# Mutating a minibinder against an Orf172 domain protein

The target was a bacteriophage T5 Orf172 DNA-binding domain-containing protein from Gammaproteobacteria.

Target sequence: MCMTTLPGSWIYILLSSSDYTRCKIGRTDGNPLIRFRNLRTGDPSLALHVAYYVPAKLASISKIESSIHYEFKDYRITNHEDTNSEWFRVEFEQAEMNIDYLLESFLDQELSNRSNIHLDIPTKMYESDLRDIYEPDLHDRSFAEWVLRNTEE

Starting binder: RRFGMSEEEAEEIFREFPEQFRELAKQAEKADKADRKEIRKEFMFAYQQFGWFIRYVIRYLEEEEEREEEDR

Here is the predicted structure of the unmutated complex.
């Protein structure tokens, strides 16, 4: 957490191996791997593509979620009940690209509205990145040392 | 779009990340096994944030260069 010291939320993109023409875009305040695994229990075809960490100081997660839903509103997969479907008839790569630009836009806007120079930075993590952080190999204790040795050159 | 960060703010962020990495490495050398795992998580997370920030700045610079070429 900047993860370790400041609150934030995650936006995630799931895909389904049964139909790559659609993806699910959801949010969680907790560990995205745990959220994904809970959802996968009900749908084994799900895969976690990417999650975006949004620091609370940067933007309300509700504003970001609303912006995503507005951007993809014409592609939203609805059911006959007035329930929130988080599935969109859009390829996950396109959703990823659009969310990338959206986060950059929110950062631009927040910096132009503030004189505060201490700002938490958002980030983007693919599933393997999340595993490396939340579920590391216990024998990988020297990774930080390796990075430092190989970046000093 | 408009880059909302001053040069001073950008320089401060670019300075803070390397200092944070160096400090985390020092803490990890002194820490016990449980604390090292937590410090490693902090390092990995900060690494991802730094990478994202670098790409953000690069993208802004590329877009600024394109605008200047179009204005010629």
């Amino acid at each position: 957490m900047c993860m370790t010291t400041l609150p934030g939320s995650w936006i995630y993109i799931l895909l389904s191996s049964s139909d790559y023409t659609r993806c699910k875009i959801g949010r969680t305040d907790g560990n995205p791997l745990i959220r994904f695994r809970n959802l996968r229990t009900g749908d084994p075809s799900l895969a976690l593509h990417v999650a975006y960490y949004v620091p609370a100081k940067l933007a309300s997660i509700s504003k970001i979620e609303s912006s995503i839903h507005y951007e993809f509103k014409d592609y939203r997969i609805t059911n006959h009940e007035d329930t929130n479907s988080e599935w969109f008839r859009v390829e996950f790569e396109q959703a990823e690209m659009n969310i990338d630009y959206l986060l950059e836009s929110f950062l631009d806007q927040e910096l132009s509205n503030r004189s505060n120079i201490h700002l938490d930075i958002p980030t983007k993590m693919y599933e393997s990145d999340l595993r490396d952080i939340y579920e590391p190999d216990l024998h990988d204790r020297s990774f930080a040392e390796w990075v430092l040795r190989n970046t000093e050159e | 779009r408009r880059f909302g960060m001053s040069e001073e703010e950008a320089e401060e962020i670019f300075r803070e990340f390397p200092e944070q990495f160096r400090e985390l490495a020092k803490q990890a050398e002194k820490a016990d096994k449980a604390d090292r795992k937590e410090i490693r998580k902090e390092f990995m997370f900060a690494y991802q944030q730094f990478g994202w920030f670098i790409r953000y700045v690069i993208r802004y610079l590329e877009e600024e260069e394109e605008r200047e070429e179009e204005d010629r």

All structures and outcomes here were computed from models of the binding interface, and none was measured.

## Trial 1

Trp52 to Phe with Glu68 to Ala was predicted to favor binding, and this became the incumbent. On the binder's second helix, Phe52 kept tryptophan's contacts with target Leu103, Glu104, Leu107, Ile121 and Pro122, but left Thr123. The smaller ring may suit this largely hydrophobic patch better. Position 68 had no steady contact either way.

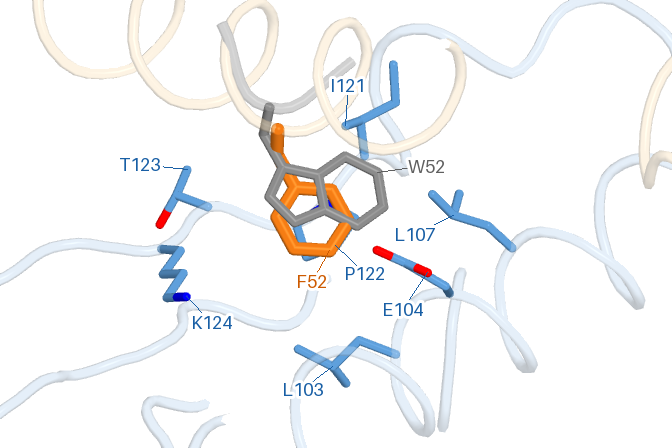
Trp52 to Phe (old side chain gray, new orange), with target residues in blue, including Leu103, Leu107 and Ile121. Only one of the repeated predictions is pictured each time, with dashes for its possible hydrogen bonds; the text counts only contacts that most of the models share.

## Trial 2

The binder with Gly4 to Lys, Glu9 to Lys and Lys37 to Leu was a stronger predicted hit, so all three were kept. On the first helix, Glu9 had only grazed the target, whereas Lys9 lay against target Leu111 and donated a hydrogen bond to the Arg114 backbone. That plausibly outweighed the loss of loop residue Gly4's backbone bonds to target Asp108 and Ser112. Position 37 stayed peripheral.

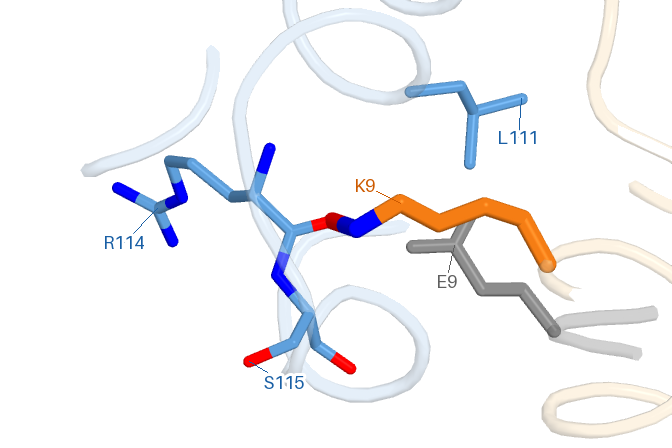
Glu9 to Lys, with target Leu111, Arg114 and Ser115.

## Trial 3

The variant with Lys33 to Ala, Arg36 to Lys and Gln49 to Lys bound worse in the model and was dropped. Positions 33 and 36 made little or no contact before or after. Lys49 still touched target Ile121 and Thr123 but lacked glutamine's hydrogen bond to the Ile121 backbone, the likeliest cost.

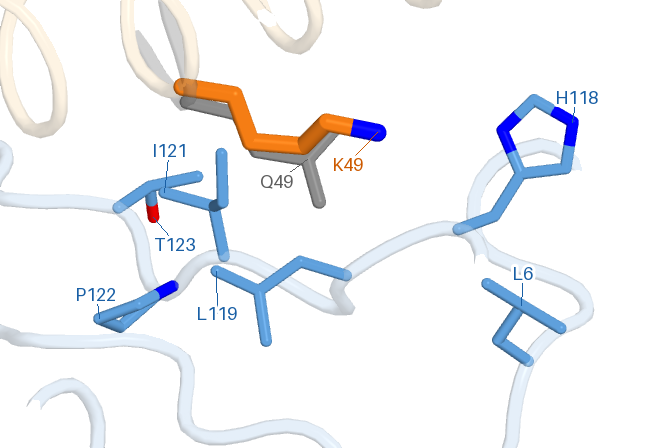
Gln49 to Lys, with target Leu119, Ile121 and Thr123.

## Trial 4

Phe17 to Leu, Lys33 to Trp and Glu38 to Val reduced predicted binding. Phe17 had rested against target His118 and Ile121, which the shorter leucine did not reach, and the binder settled in a different position. Neither Trp33 nor Val38 found a steady partner to compensate.

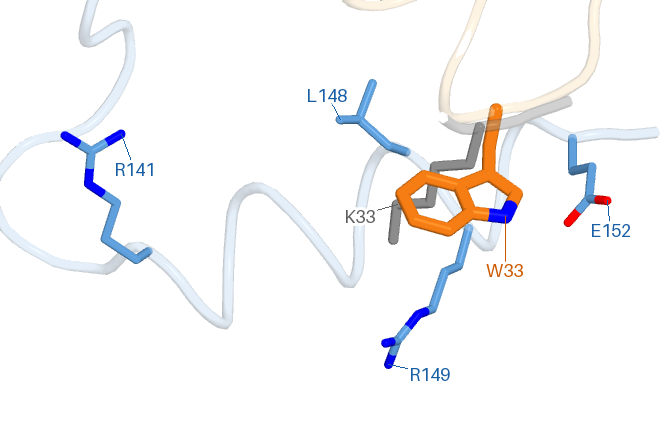
Lys33 to Trp, with target Arg141, Leu148, Arg149 and Glu152.

## Trial 5

Arg40 to Gly, Gln48 to Lys and Tyr56 to Gln were together predicted to be highly unfavorable. No reliable binding arrangement emerged, so the new contacts were unknown. The old residues all lay along the second helix: Arg40 bonded to the target's Asp132 backbone, Gln48 touched Thr123 and Met125, and Tyr56 covered Leu107 and Leu111 while bonding to Asp108. Glycine may also have destabilized the helix.

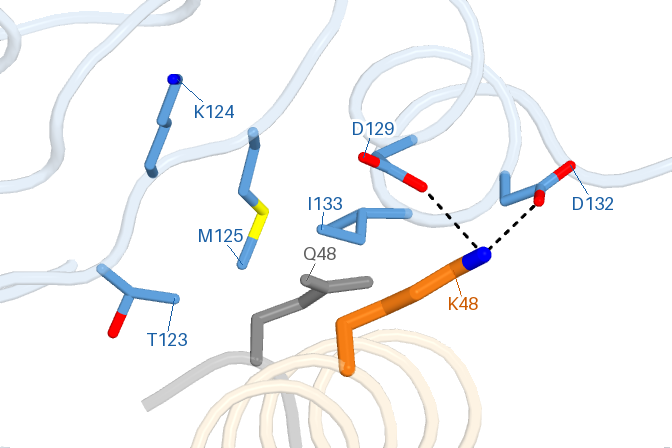
Gln48 to Lys, with target Thr123, Met125 and Asp129.

## Trial 6

With Met5 to Val and Gln49 to Lys, the binder was a far weaker predicted hit than the incumbent. Position 5 only brushed the target in either form. Lys49 bonded to the backbone of target Leu119 instead of Ile121 and lost touch with Thr123. Suspicion again fell on position 49, though these modest changes did not explain so large a drop.

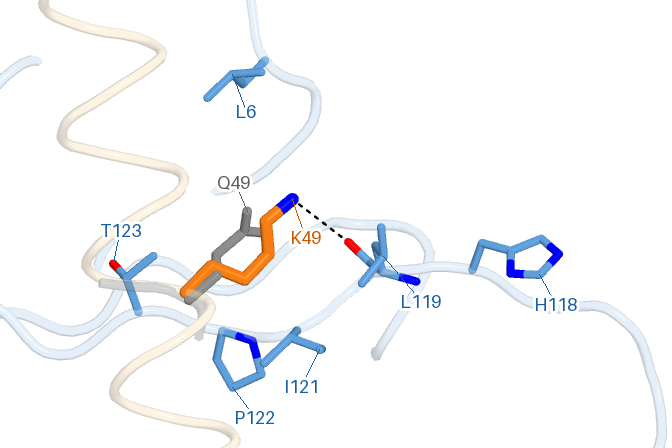
Gln49 to Lys, with target His118, Leu119 and Ile121.

## Trial 7

For Leu37 to Pro, Phe45 to Ala and Tyr56 to Met, the modelled interface bound far worse, and the binder moved. Phe45 had nestled among target Cys2, Met3, Leu6, Tyr53, Thr123 and Met125, a patch that alanine could hardly reach. Met56 lost the hydrogen bond to target Asp108, and proline may have distorted the second helix.

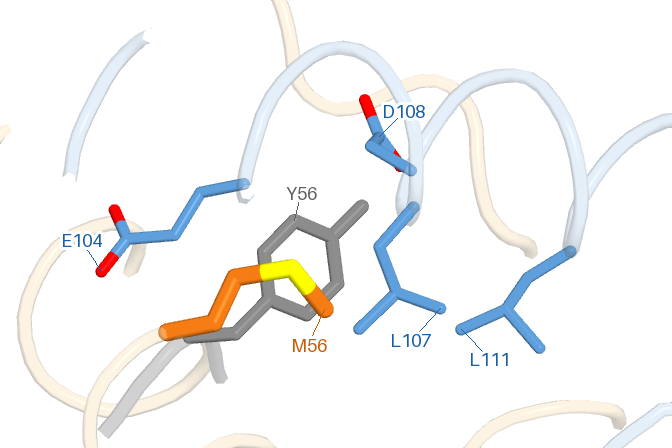
Tyr56 to Met, with target Glu104, Leu107, Asp108 and Leu111.

## Trial 8

Met5 to Ile, Glu38 to Ala and Tyr56 to Met left predicted binding about unchanged, and the incumbent stayed. Met56 again kept target Glu104 and Leu107 while losing Asp108 and Leu111. Ile5 picked up those two, perhaps compensating, and Ala38 gave up only a glancing contact. This suggested that Ala45 or Pro37 had done most of the previous trial's damage.

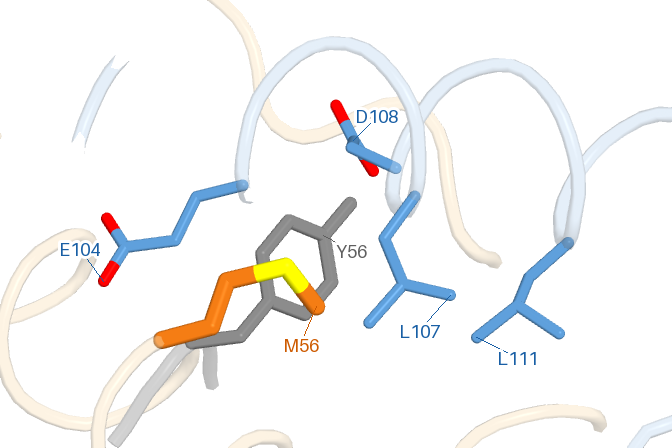
Tyr56 to Met, alongside target Leu107 and Asp108.

## Trial 9

Glu42 to Ser with Gln48 to Met was computed to be unfavorable for binding. Ser42 touched target Met3 in place of Cys2, while Met48 kept Thr123 and Met125 and added Asp129. The contacts offered no clear explanation, although methionine may be a poor neighbor for a carboxylate.

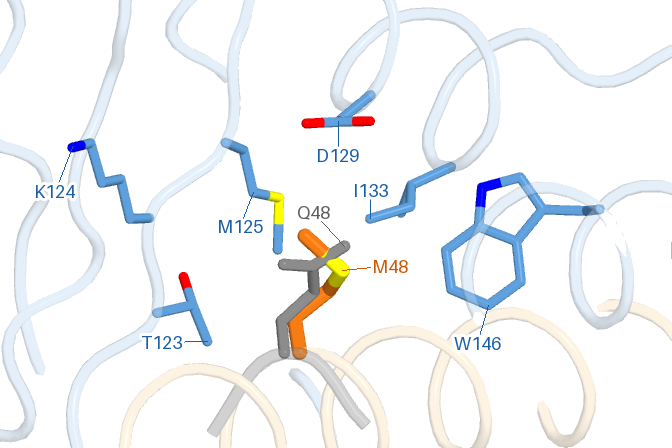
Gln48 to Met, with target Thr123, Met125 and Asp129.

## Trial 10

The binder with Glu16 to Thr and Glu38 to Leu was a comparable predicted hit and was not adopted. Thr16, on the first helix, lost glutamate's hydrogen bond and contact with target His118, and Leu38 had no steady partner. Either that bond mattered little, or new contacts elsewhere, such as binder Glu42 with target Met1, offset it.

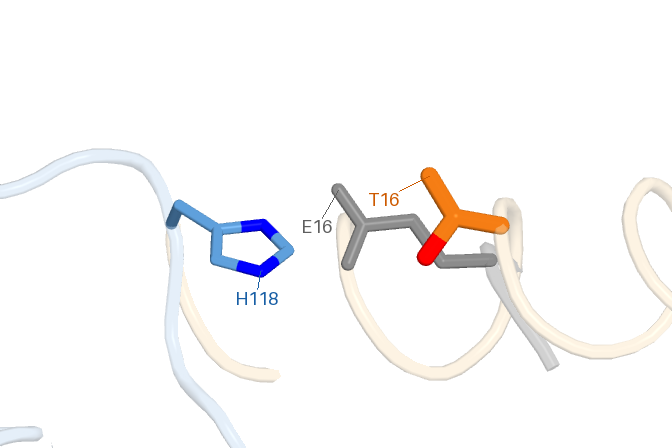
Glu16 to Thr, with target His118.

## Trial 11

The Glu16 to His and Phe45 to Tyr variant bound no differently in the model, leaving the incumbent in place. His16 touched target His118 without a hydrogen bond. Tyr45 held on to target Tyr53, Thr123 and Met125, exchanging Cys2, Met3 and Leu6 for Thr4. Either aromatic ring seemed able to serve here.

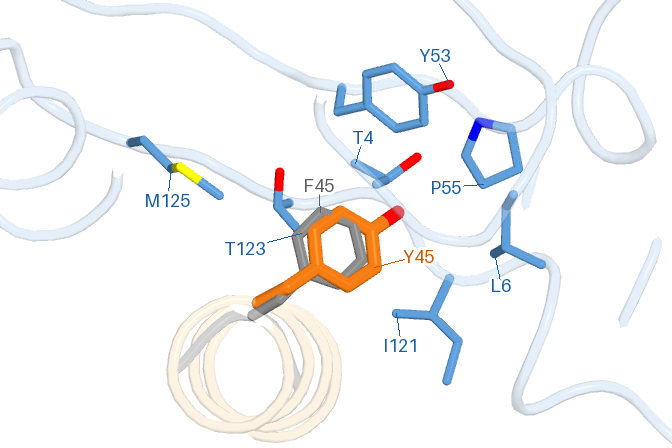
Phe45 to Tyr, with target Thr4, Tyr53, Thr123 and Met125.

## Trial 12

Phe17 to Leu, Phe45 to Ala and Phe53 to Val sharply reduced predicted binding, and the model could not place the binder with confidence. Binder Phe17 and Phe53 had both leaned on target Ile121, while Phe45 covered the Tyr53 and Met125 patch. Shrinking all three probably removed too much hydrophobic surface.

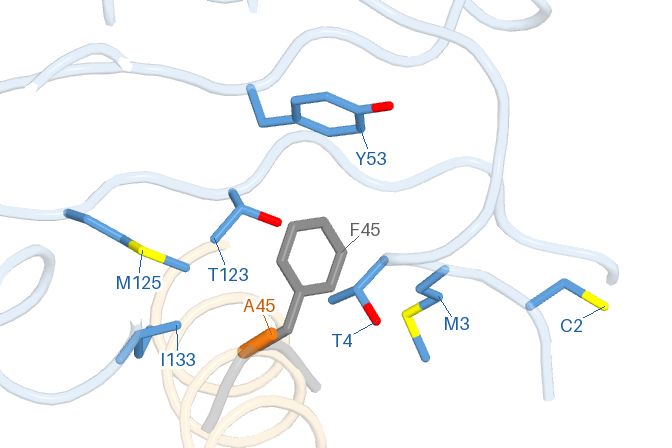
Phe45 to Ala, with target Met3, Tyr53 and Met125.

## Trial 13

Lys9 to Arg with Lys41 to Glu was predicted to be neutral and was not kept. Arg9 preserved the bond to the target's Arg114 backbone and added one to the Ile117 backbone, but left Leu111. Position 41 exchanged target Ile133 for Tyr134. Both looked like even trades.

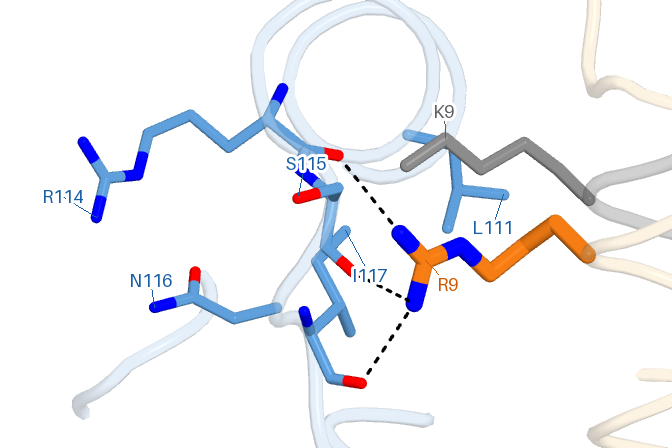
Lys9 to Arg, with target Leu111, Arg114 and Ile117.

## Trial 14

Gln20 to Asn, Gln49 to Thr and Arg59 to Asn gave a weaker predicted hit. Asn20 lost a faint contact with target His118. Thr49 lacked the bond to the target's Ile121 backbone, though its own backbone bonded to Thr123. Arg59's salt bridges to target Asp100 and Glu104 gave way to a hydrogen bond with Glu104, probably a poor exchange on this acidic surface.

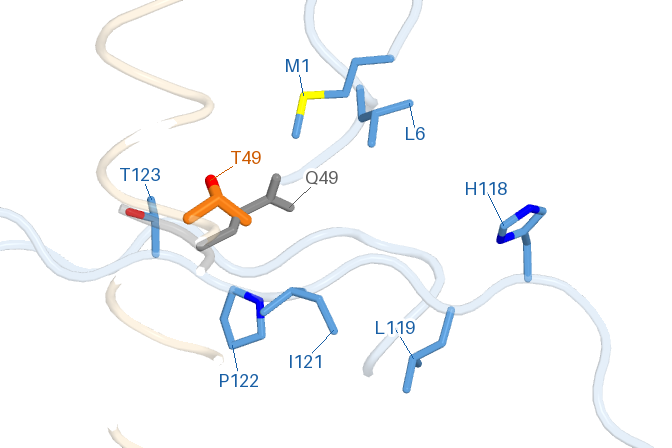
Gln49 to Thr, with target Ile121, Pro122 and Thr123.

## Trial 15

With Arg40 to Leu, Met44 to Leu and Gln49 to Lys, the interface was predicted to bind far worse. Leu40 could not reproduce arginine's bond to the target's Asp132 backbone, and Lys49 again missed the Ile121 backbone. Leu44 kept target Ile133 and swapped Asp132 for Phe143. The lost backbone bonds were the most plausible cause.

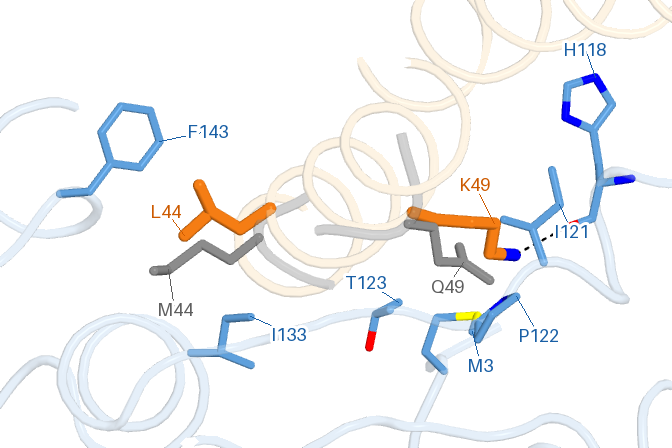
Gln49 to Lys and Met44 to Leu, with target Ile121, Thr123, Ile133 and Phe143.

## Trial 16

Phe45 to Ile with Phe52 to Gln lowered predicted binding and repositioned the binder. Ile45 reached only target Tyr53 and Ile133. Polar Gln52 touched target Ile121 and Thr123 but abandoned Leu103, Leu107 and Pro122. Neither appeared to cover its hydrophobic patch as the ring had.

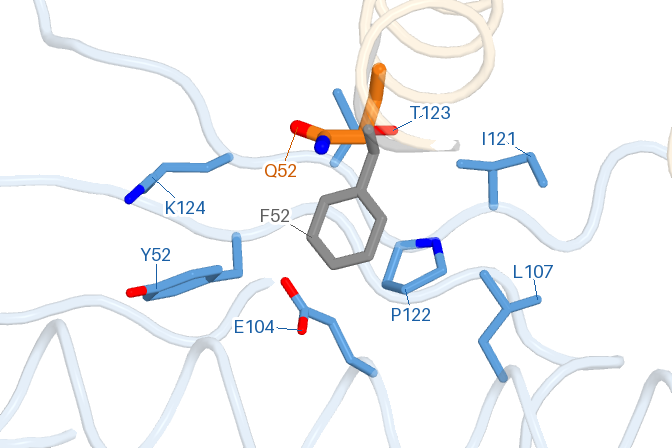
Phe52 to Gln, with target Leu107, Ile121 and Thr123.

## Trial 17

Ile13 to Val with Lys33 to Ala was predicted to be favorable, giving a new incumbent. On the first helix, Val13 only skimmed target Ile117 and Ile121, where isoleucine had sat firmly. Ala33 touched target Asn150, whereas lysine had had no partner. The binder's opening loop also gained contacts, Phe3 with target Glu104 and Ser105 and the Lys4 backbone with Asp108. Smaller side chains may have let the binder seat better, but Ala33 had also appeared in the rejected third trial, and neither mutation was tested alone.

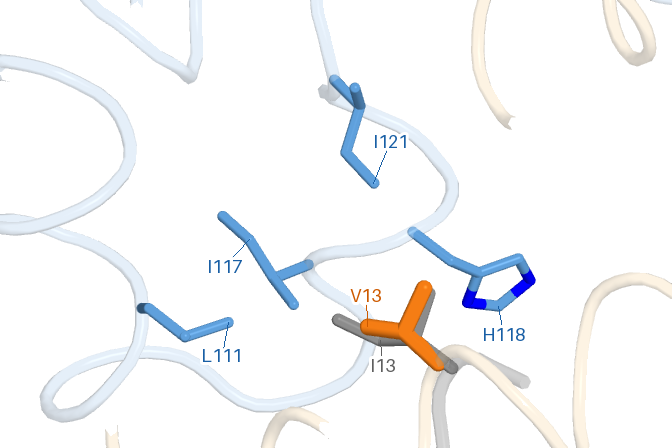
Ile13 to Val, with target Leu111, Ile117, His118 and Ile121.

## Trial 18

The binder with Met5 to Val, Gln48 to Asn and Gln49 to Lys was a far weaker predicted hit and was rejected. Lys49 lost glutamine's bonds to the target's Leu119 and Ile121 backbones, and the shorter Asn48 no longer reached Thr123. Val5 touched target Leu111 but lost the backbone bond to Asp108, and the loop's recent gains vanished too.

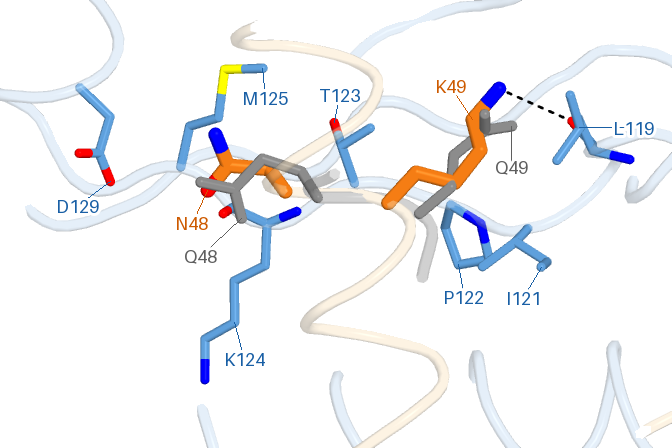
Gln49 to Lys and Gln48 to Asn, with target Leu119, Ile121, Thr123 and Met125.

## What the predictions favor

The best design came from trial 17 and was predicted to bind far better than the start, with a confidently modelled interface. It carried Lys4, Lys9, Val13, Ala33, Leu37, Phe52 and Ala68.

Final binder: RRFKMSEEKAEEVFREFPEQFRELAKQAEKADAADRLEIRKEFMFAYQQFGFFIRYVIRYLEEEEERAEEDR

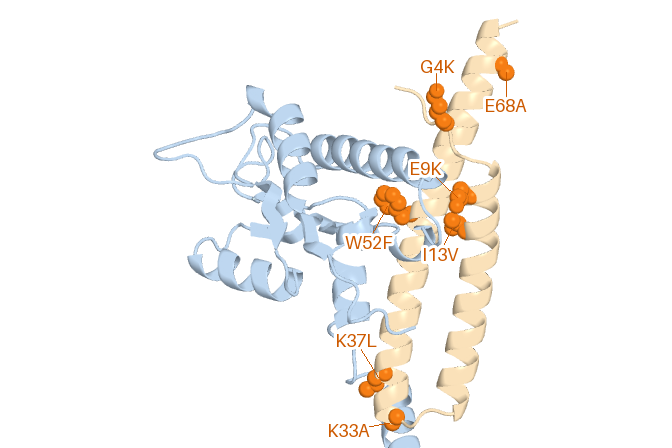
The final complex, with the target pale blue, the binder pale orange and side chains that differ from the start as orange spheres.

Because mutations came in groups, the role of each position remains an inference. The predictions favor an aromatic core: Phe or Tyr at binder position 45 against target Tyr53 and Met125, Phe52 against Leu103 and Leu107, and Phe17 and Phe53 around Ile121. Tyr56 extends this face, though methionine was tolerated alongside Ile5.

Around that core, they favor long polar side chains that reach the target's backbone: Gln49 for Leu119 and Ile121, Arg40 for Asp132, and Lys or Arg at position 9 for Arg114. They also favor keeping Gln48 beside target Thr123 and Met125, and Arg59 paired with Glu104. Binder positions 16 and 38 look permissive, and small residues at 13 and 33 worked together.

The changes to avoid are replacing the core phenylalanines with smaller or polar residues, removing Arg40, and putting proline or glycine in the second helix. Most consistently, every variant that replaced Gln49 was predicted to bind worse.